# A nanobody against a Chloroflexota acyltransferase

How can a binder grip a surface where hydrophobic side chains sit among charged ones? Covering the former sheds water profitably, while covering the latter is costly unless they find new partners. Our target, a lysophospholipid acyltransferase family protein from Chloroflexota, poses this problem across its helices and loops. All structures and binding outcomes here are predictions from modeled complexes, not measurements.

Target sequence: MKITIFNTPVLSFIFHVLARIVMRLAGWRVDGKLPDIPKYILIGAPHTSNWDFVLFLGVVFALRANVRFMGKAELFRFPVGWFFRYCGGIPVDRKKSTGLVEQMVKICNESDRFILTITPEGTRHHVTEWKRGFYHIAKTAGIPIVMAQVDGKRKTVHILKDAFHPTEDMEADMRAIKGSFEGIVGIKPRRKYITLER

Starting nanobody: QVQLVESGGGLVQPGGSLRLSCAASGFTSGPLYMGWYRQAPGKQRELVARFLLYGRTNYADSVKGRFTISGDNAKNTVYLQMNSLKPEDTAVYYCNALSNIDYDDEEFEDYWGQGTQVTVSS

Here is the predicted structure of the unmutated complex.
């Protein structure tokens, strides 16, 4: 098992306690539980504020999740590379002939546990189209997608009970996944745009 | 430029077998998925089978147990073994490949072959 800030003894417990305190003082809570399975994609939406990253950290420490995230390979070079890897970062190597999805699926298959966190939205200020890499990672790796609704109105992160399992119909799957976030207002409300269905 | 070349279609009696193959070329990093769709006259194109990385496969319910998809990653080639063929399997079978169109982004595009006719009749 890879050692990260999320599973380092003592330090991870300190951040767990701190996250619970800070979230309670900020009025935020988590509704639901992360599934007790070794591998999945964790998506959070809507992504409406820079504070979404702070909220994300609070949630994952509060739930004691050992999560991973993708980063450009340049971020993982000396001298800061060790820190990003310690935080769960996975370098994406642009010089390889393989694409992002294949690289993540390879790491997933080589790992005993793999919780990859992704924000599928294009921009924080308006949503026109979701990026689809998270879906193809999940489908190719044969792992489910867990959805976390960032509900700014209720100051609650709702972890949806049922993980989504990709089917053969990507367009229907994407509509169902996006539909699970319908009506949820993020930390910072934004002007909605009409999204053309594909 | 990306090309998908199908072969192996033809006429066969009910209960017979055919083996389709599809060779892909022109991909910079190779396709993410390869598979087979079919389109019967007057019907929409439907997924038959898909071959994903690391040997994972998906099948339409109508062909499970009768069709087997396999692949040769070294040659970017996928095969569809069709056994116990039925008249309702009559269709044009298209090879499909899904590949990313940029290296560090999550945009994907489908590529299609010309199609090969499979006819199951007495």
């Amino acid at each position: 098992m890879k050692i990260t800030i999320f599973n380092t003894p003592v330090l991870s417990f300190i951040f767990h306690v701190l996250a619970r305190i800070v979230m309670r003082l900020a009025g935020w809570r988590v509704d639901g539980k992360l599934p007790d399975i070794p591998k999945y994609i964790l998506i959070g939406a809507p992504h409406t504020s820079n504070w979404d990253f702070v909220l994300f950290l609070g949630v994952v420490f509060a739930l004691r999740a050992n999560v991973r995230f993708m980063g450009k390979a340049e971020l993982f070079r000396f001298p800061v590379g060790w820190f990003f890897r310690y935080c769960g970062g996975i370098p994406v190597d642009r010089k390889k002939s393989t694409g992002l999805v294949e690289q993540m699926v390879k790491i997933c298959n080589e790992s005993d546990r793999f919780i990859l966190t992704i924000t599928p939205e294009g921009t924080r200020h308006h949503v026109t189209e979701w990026k689809r890499g998270f879906y193809h990672i999940a489908k190719t790796a044969g792992i489910p997608i867990v959805m976390a609704q960032v509900d700014g109105k209720r100051k609650t992160v709702h972890i949806l009970k049922d993980a989504f399992h990709p089917t053969e119909d990507m367009e229907a799957d994407m509509r169902a996944i996006k539909g699970s976030f319908e009506g949820i207002v993020g930390i910072k409300p934004r002007r909605k745009y009409i999204t053309l269905e594909r | 430029q990306v090309q998908l070349v199908e072969s192996g279609g033809g006429l066969v009696q009910p209960g017979g077998s055919l083996r389709l193959s599809c060779a892909a070329s022109g991909f910079t990093s190779g396709p993410l998925y390869m598979g087979w769709y079919r389109q019967a006259p007057g019907k929409q194109r439907e997924l038959v089978a898909r071959f994903l990385l690391y040997g994972r496969t998906n099948y339409a319910d109508s062909v499970k147990g009768r069709f087997t998809i396999s692949g040769d990653n070294a040659k970017n080639t996928v095969y569809l073994q069709m056994n116990s063929l039925k008249p309702e399997d009559t269709a044009v079978y298209y090879c499909n490949a899904l590949s990313n169109i940029d290296y560090d982004d999550e945009e994907f595009e489908d590529y299609w072959g010309q199609g090969t006719q499979v006819t199951v009749s007495s």

Numbering runs sequentially along each chain rather than following an antibody scheme. Every replacement is in the nanobody, and each variant is compared with the baseline, the best design so far.

## 1. N100E

N100E is a probable improvement in binding. The CDR3 asparagine has no consistent partner, whereas glutamate rests against target G99 and L100 and hydrogen-bonds to the backbone of target L100 and V101. These residues begin a helix, where free backbone NH groups welcome a negative charge, so the longer side chain plausibly acts as a cap. This variant becomes the baseline.

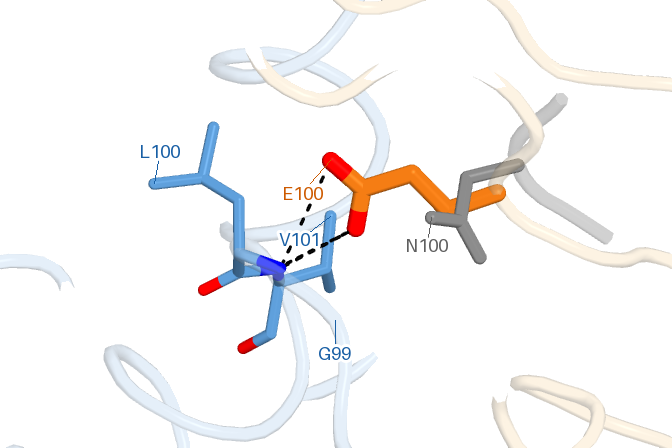
N100E beside target G99, L100 and V101, with the old side chain gray, the new one orange and target residues blue. Each close-up shows one of several predicted models, with close polar atoms joined by dashes; a bond that most other predictions lack is treated as absent in the text.

## 2. L52I/Y54P

The predicted effect of L52I/Y54P on binding is roughly null. In CDR2, isoleucine settles against target T140, which leucine only grazes. Proline gives up tyrosine's contact with target V105, and binder L53 loses target E102 and T140. Gains and losses may cancel, or these contacts may contribute little. The baseline stays.

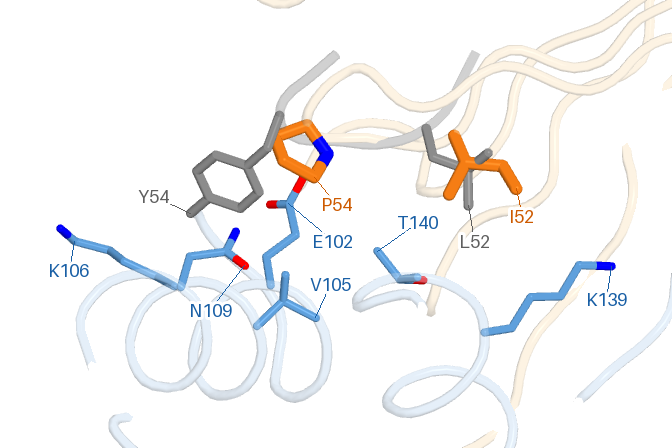
L52I/Y54P with target E102, V105, K106, N109, K139 and T140.

## 3. D105V/F108I

If we introduce D105V/F108I, we expect much looser binding. The model no longer places the nanobody with confidence. In the baseline's CDR3, D105 only brushes target K131, but F108 lies against target V101, R132, G133 and H136. Losing that broad ring is the likelier cause, although the pair does not isolate it. Neither replacement is kept.

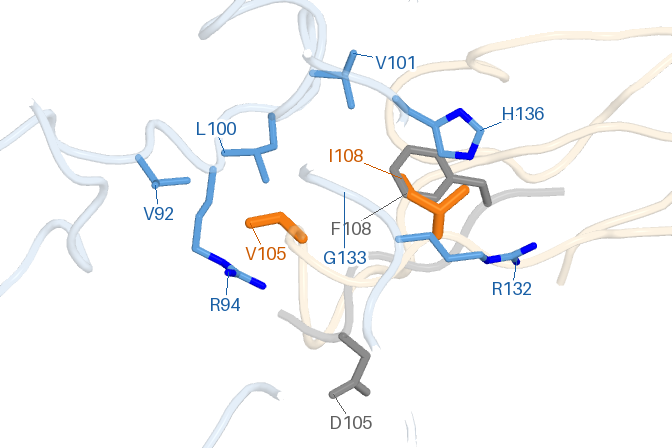
D105V/F108I with target V92, R94, L100, V101, R132, G133 and H136.

## 4. S29L/E106R

S29L/E106R likely disfavors complex formation strongly, and it yields no reliable docking arrangement. In the baseline, S29 of CDR1 touches target T98, while E106 of CDR3 contacts target L100, K131 and G133 and hydrogen-bonds to the G133 backbone. Arginine would bring positive charge near target K131 and R132, which may be repulsive, but the bulkier leucine could also contribute. The baseline stands.

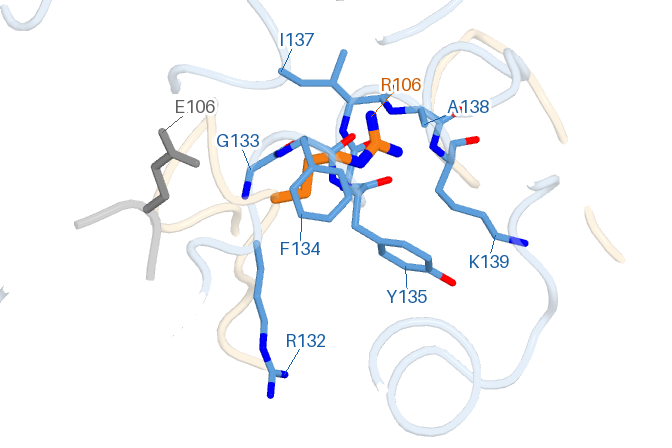
E106R, with the variant laid onto the earlier design's pose, beside target residues R132 through K139.

## 5. T28N/Y103F

T28N/Y103F is probably a wash for binding. Either residue at CDR1 position 28 only skims target S97. In CDR3, removing tyrosine's hydroxyl eliminates hydrogen bonds to the backbone of target K96, T98 and G99. Phenylalanine still meets target R94 and G99 and adds V92 and L100, so nonpolar contact may compensate, or those bonds may be worth little. The baseline is unchanged.

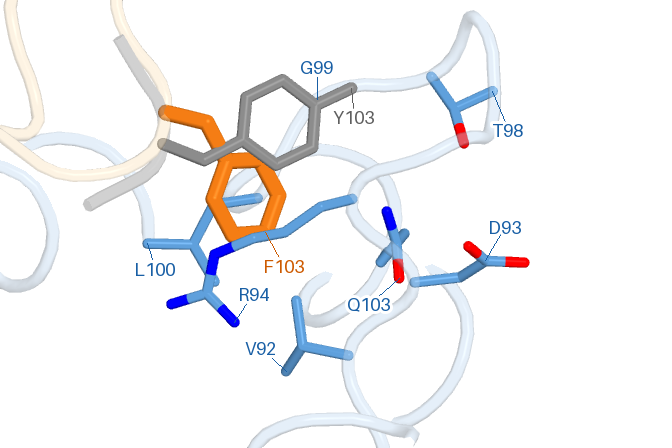
Y103F with target V92, D93, R94, T98, G99, L100 and Q103.

## 6. G30R/Y59R

The computed effect of G30R/Y59R on binding is favorable. Glycine in CDR1 scarcely reaches target S97, but arginine extends to a salt bridge with target E102. Position 59 in CDR2 has no lasting target contact before or after, and binder L53 loses target T140. The new charge pair is the natural explanation, though R30 is not tested alone. Both replacements enter the baseline.

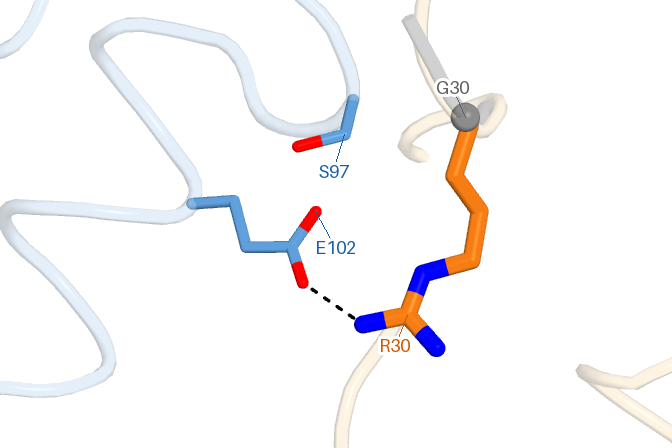
G30R with target S97 and E102.

## 7. E100S/F108N

With E100S/F108N, we expect far looser binding, and the model finds no convincing placement. Serine is uncharged and probably too short to reproduce glutamate's bonds to the backbone of target L100 and V101. Asparagine puts a small polar group where the phenyl ring covers target V101 and H136. Either CDR3 loss could be responsible, and we keep the baseline.

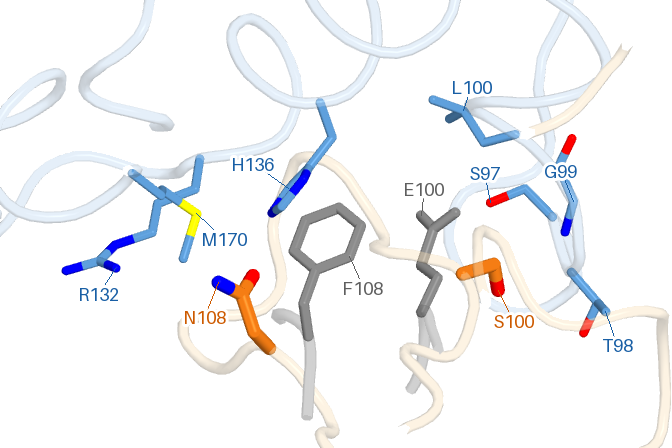
E100S/F108N with target S97, T98, G99, L100, R132, H136 and M170.

## 8. Y54R

Y54R likely disfavors complex formation. Tyrosine lies across target V105 and K106, while arginine retains only K106. A salt bridge between binder E107 and target R124 also disappears. Since proline loses V105 in variant 2 without a net penalty, the trouble may be the positive charge beside a lysine. Y54 stays in the baseline.

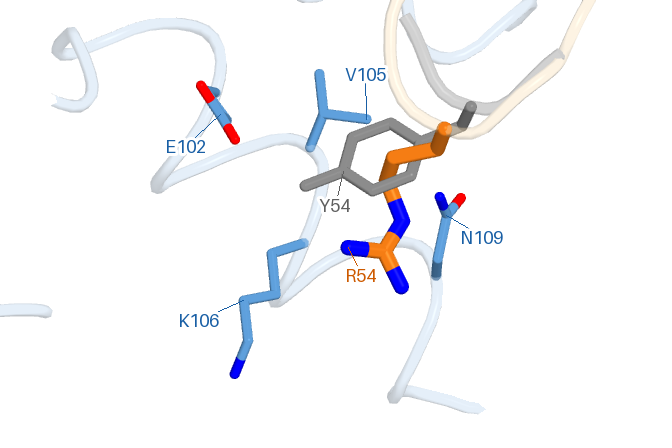
Y54R with target E102, V105, K106 and N109.

## 9. R50D/N58R

R50D/N58R is a probable impairment of binding. In the baseline's CDR2, R50 forms a salt bridge with target E168, despite sitting near target K139, and N58 hydrogen-bonds to E168. Aspartate makes no stable contact, and the new arginine touches E168 without a salt bridge while also approaching K139. The pair thus seems to keep the repulsion and surrender the attraction. Binder L98 gains target H136, while binder E107 loses target R124. The variant is dropped.

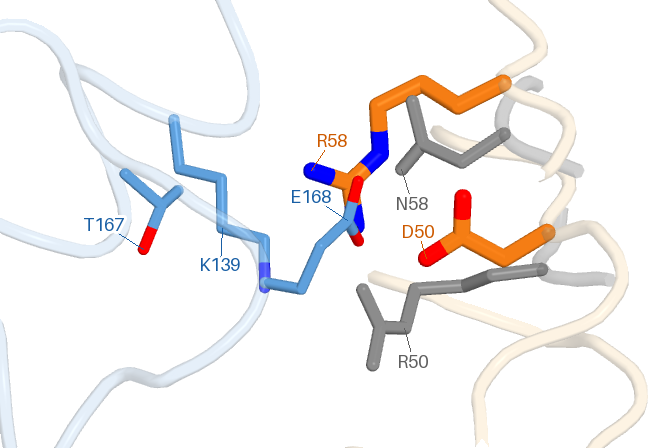
R50D/N58R with target K139, T167 and E168.

## 10. L53Y

The modeled effect of L53Y on binding is unfavorable. Both side chains rest on target E102, so the larger ring finds no new partner. Binder L52 shifts from target K139 to T140, and the bridge from binder E107 to target R124 is lost. Tyrosine may nudge CDR2 out of place, but the contacts give no clear explanation. Leucine is retained.

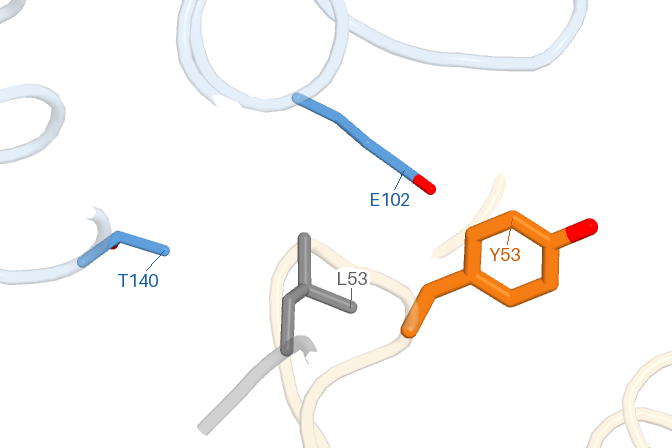
L53Y with target E102 and T140.

## 11. L32M/F108T

If we introduce L32M/F108T, the prediction is much looser binding. Methionine in CDR1 preserves leucine's contacts with target V101 and H136. Threonine, however, only grazes H136 and abandons the ring's other partners, target V101, R132 and G133. New contacts from binder L53 to target T140 and binder R56 to the target K139 backbone do not make up the difference. Suspicion again falls on losing F108, though it is never replaced alone. The baseline holds.

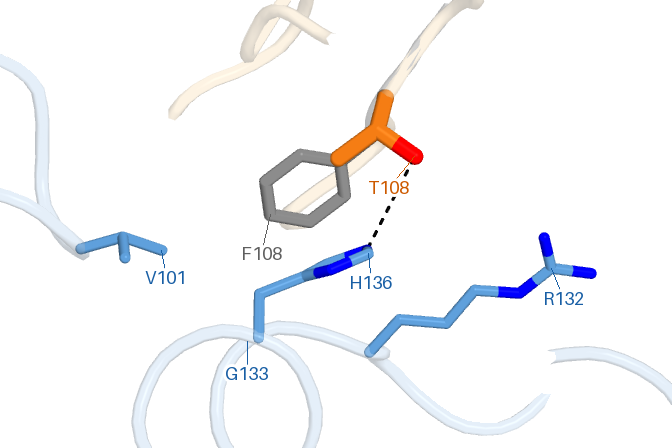
F108T with target V101, R132, G133 and H136.

## 12. R30N/L53N

R30N/L53N likely disfavors complex formation by a wide margin. Asparagine at position 30 loses the salt bridge to target E102, while asparagine at 53 exchanges leucine's nonpolar contact with E102 for a hydrogen bond. Binder E107 again loses target R124. A neutral hydrogen bond seems a poor substitute for a charge pair with a hydrophobic neighbor, although we cannot apportion the cost. Neither replacement carries forward.

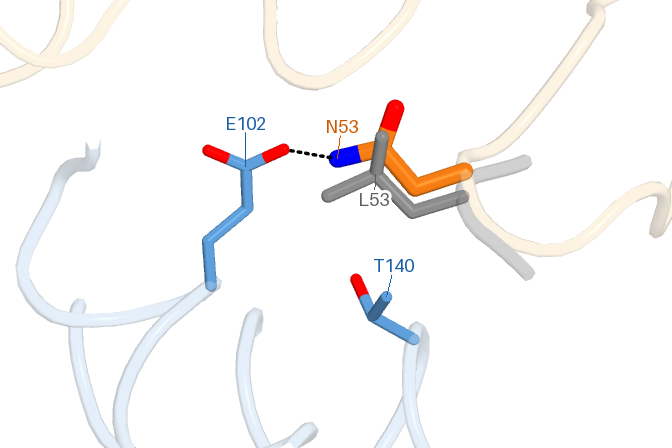
L53N with target E102 and T140.

## 13. Y103S/D105G

Y103S/D105G is a probable wash for binding. Serine forfeits tyrosine's contacts with target R94, T98 and G99, and glycine removes the salt bridge that D105 makes to target R124 in this baseline. Binder D104 loses its bond to target K131, but binder E106 trades target G133 for a salt bridge with K131, and binder S29 bonds to the target S97 backbone. This stretch of CDR3 appears able to rearrange at little cost. The baseline remains.

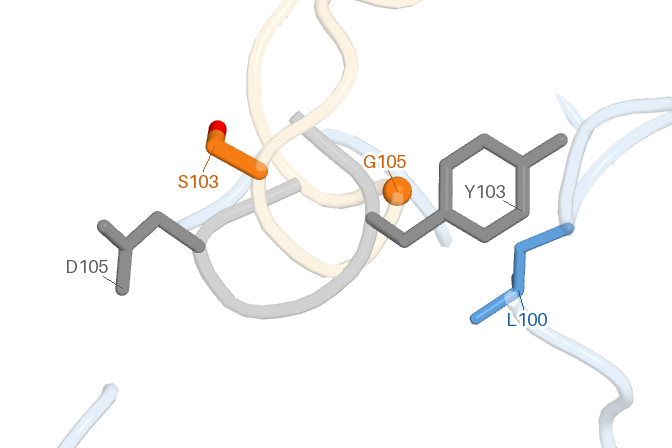
Y103S/D105G near target L100, with the old binder laid onto the new pose.

## 14. L52F/Y54F

The predicted effect of L52F/Y54F on binding is favorable. F52 keeps leucine's contact with target K139 and adds T140, while F54 keeps target V105 and K106 and adds E102. Binder R56 gains a bond to the target K139 backbone and binder L98 reaches target H136, although binder Y33 loses both H136 and K139. The rings plausibly cover the nonpolar portions of these helical side chains well, but neither earns separate credit. The pair joins the baseline.

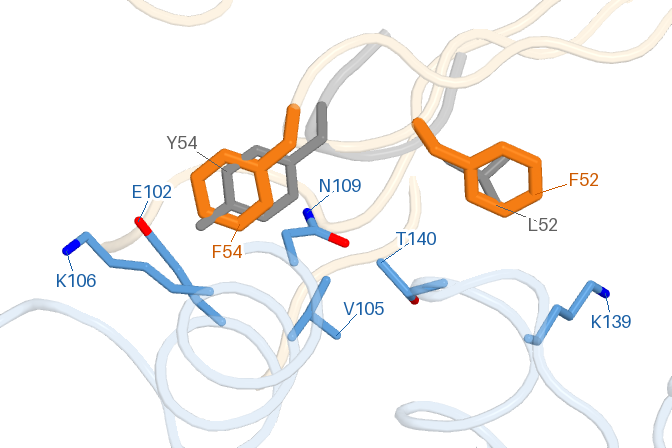
L52F/Y54F with target E102, V105, K106, N109, K139 and T140.

## 15. Y103G/D104N

With Y103G/D104N, we expect about steady binding. Glycine sheds tyrosine's contacts along the target loop and instead bonds to target R94 through its own backbone. Asparagine loses aspartate's salt bridge to R94 but still touches that residue, and its backbone still bonds to target K131. Exposure to water may make the lost interactions cheap. The baseline is retained.

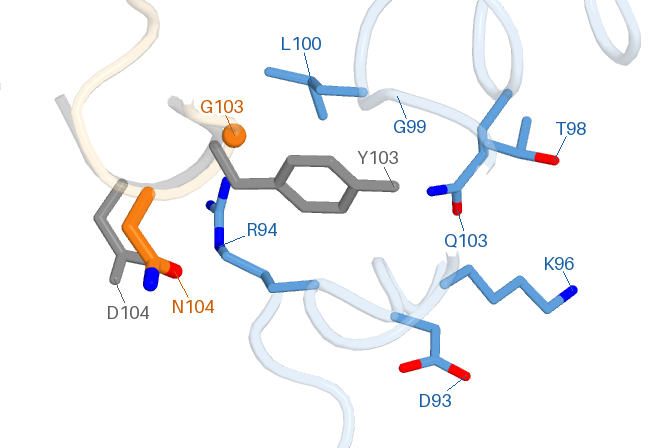
Y103G/D104N with target D93, R94, K96, T98, G99, L100 and Q103.

## What this target wants from a binder

The best design comes from variant 14 and carries G30R/L52F/Y54F/Y59R/N100E. It is predicted to bind far better than the starting nanobody, with moderate confidence in the modeled interface.

Final nanobody: QVQLVESGGGLVQPGGSLRLSCAASGFTSRPLYMGWYRQAPGKQRELVARFFLFGRTNRADSVKGRFTISGDNAKNTVYLQMNSLKPEDTAVYYCNALSEIDYDDEEFEDYWGQGTQVTVSS

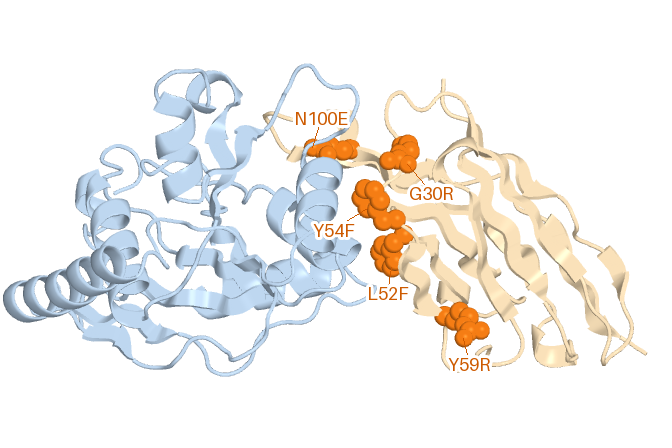
The whole final complex, with the target pale blue, the binder pale orange and side chains that differ from the start shown as orange spheres.

In CDR3, the predictions favor glutamate at position 100 to meet the backbone of target L100 and V101, and phenylalanine at 108 to cover target V101, G133 and H136. Around target E102, they favor arginine at binder position 30 with leucine at 53. In CDR2, they also favor phenyl rings at 52 and 54 against target K139, T140, V105 and K106, and keeping R50 and N58 as partners for target E168. Binder positions 103 to 105 appear more tolerant, despite their visible contacts.

The predictions argue against smaller residues at binder position 108, tyrosine at 53, and positive charge at 54, beside target K106. Arginine at 106 and asparagines at 30 and 53 also look risky, although that evidence comes only from paired replacements.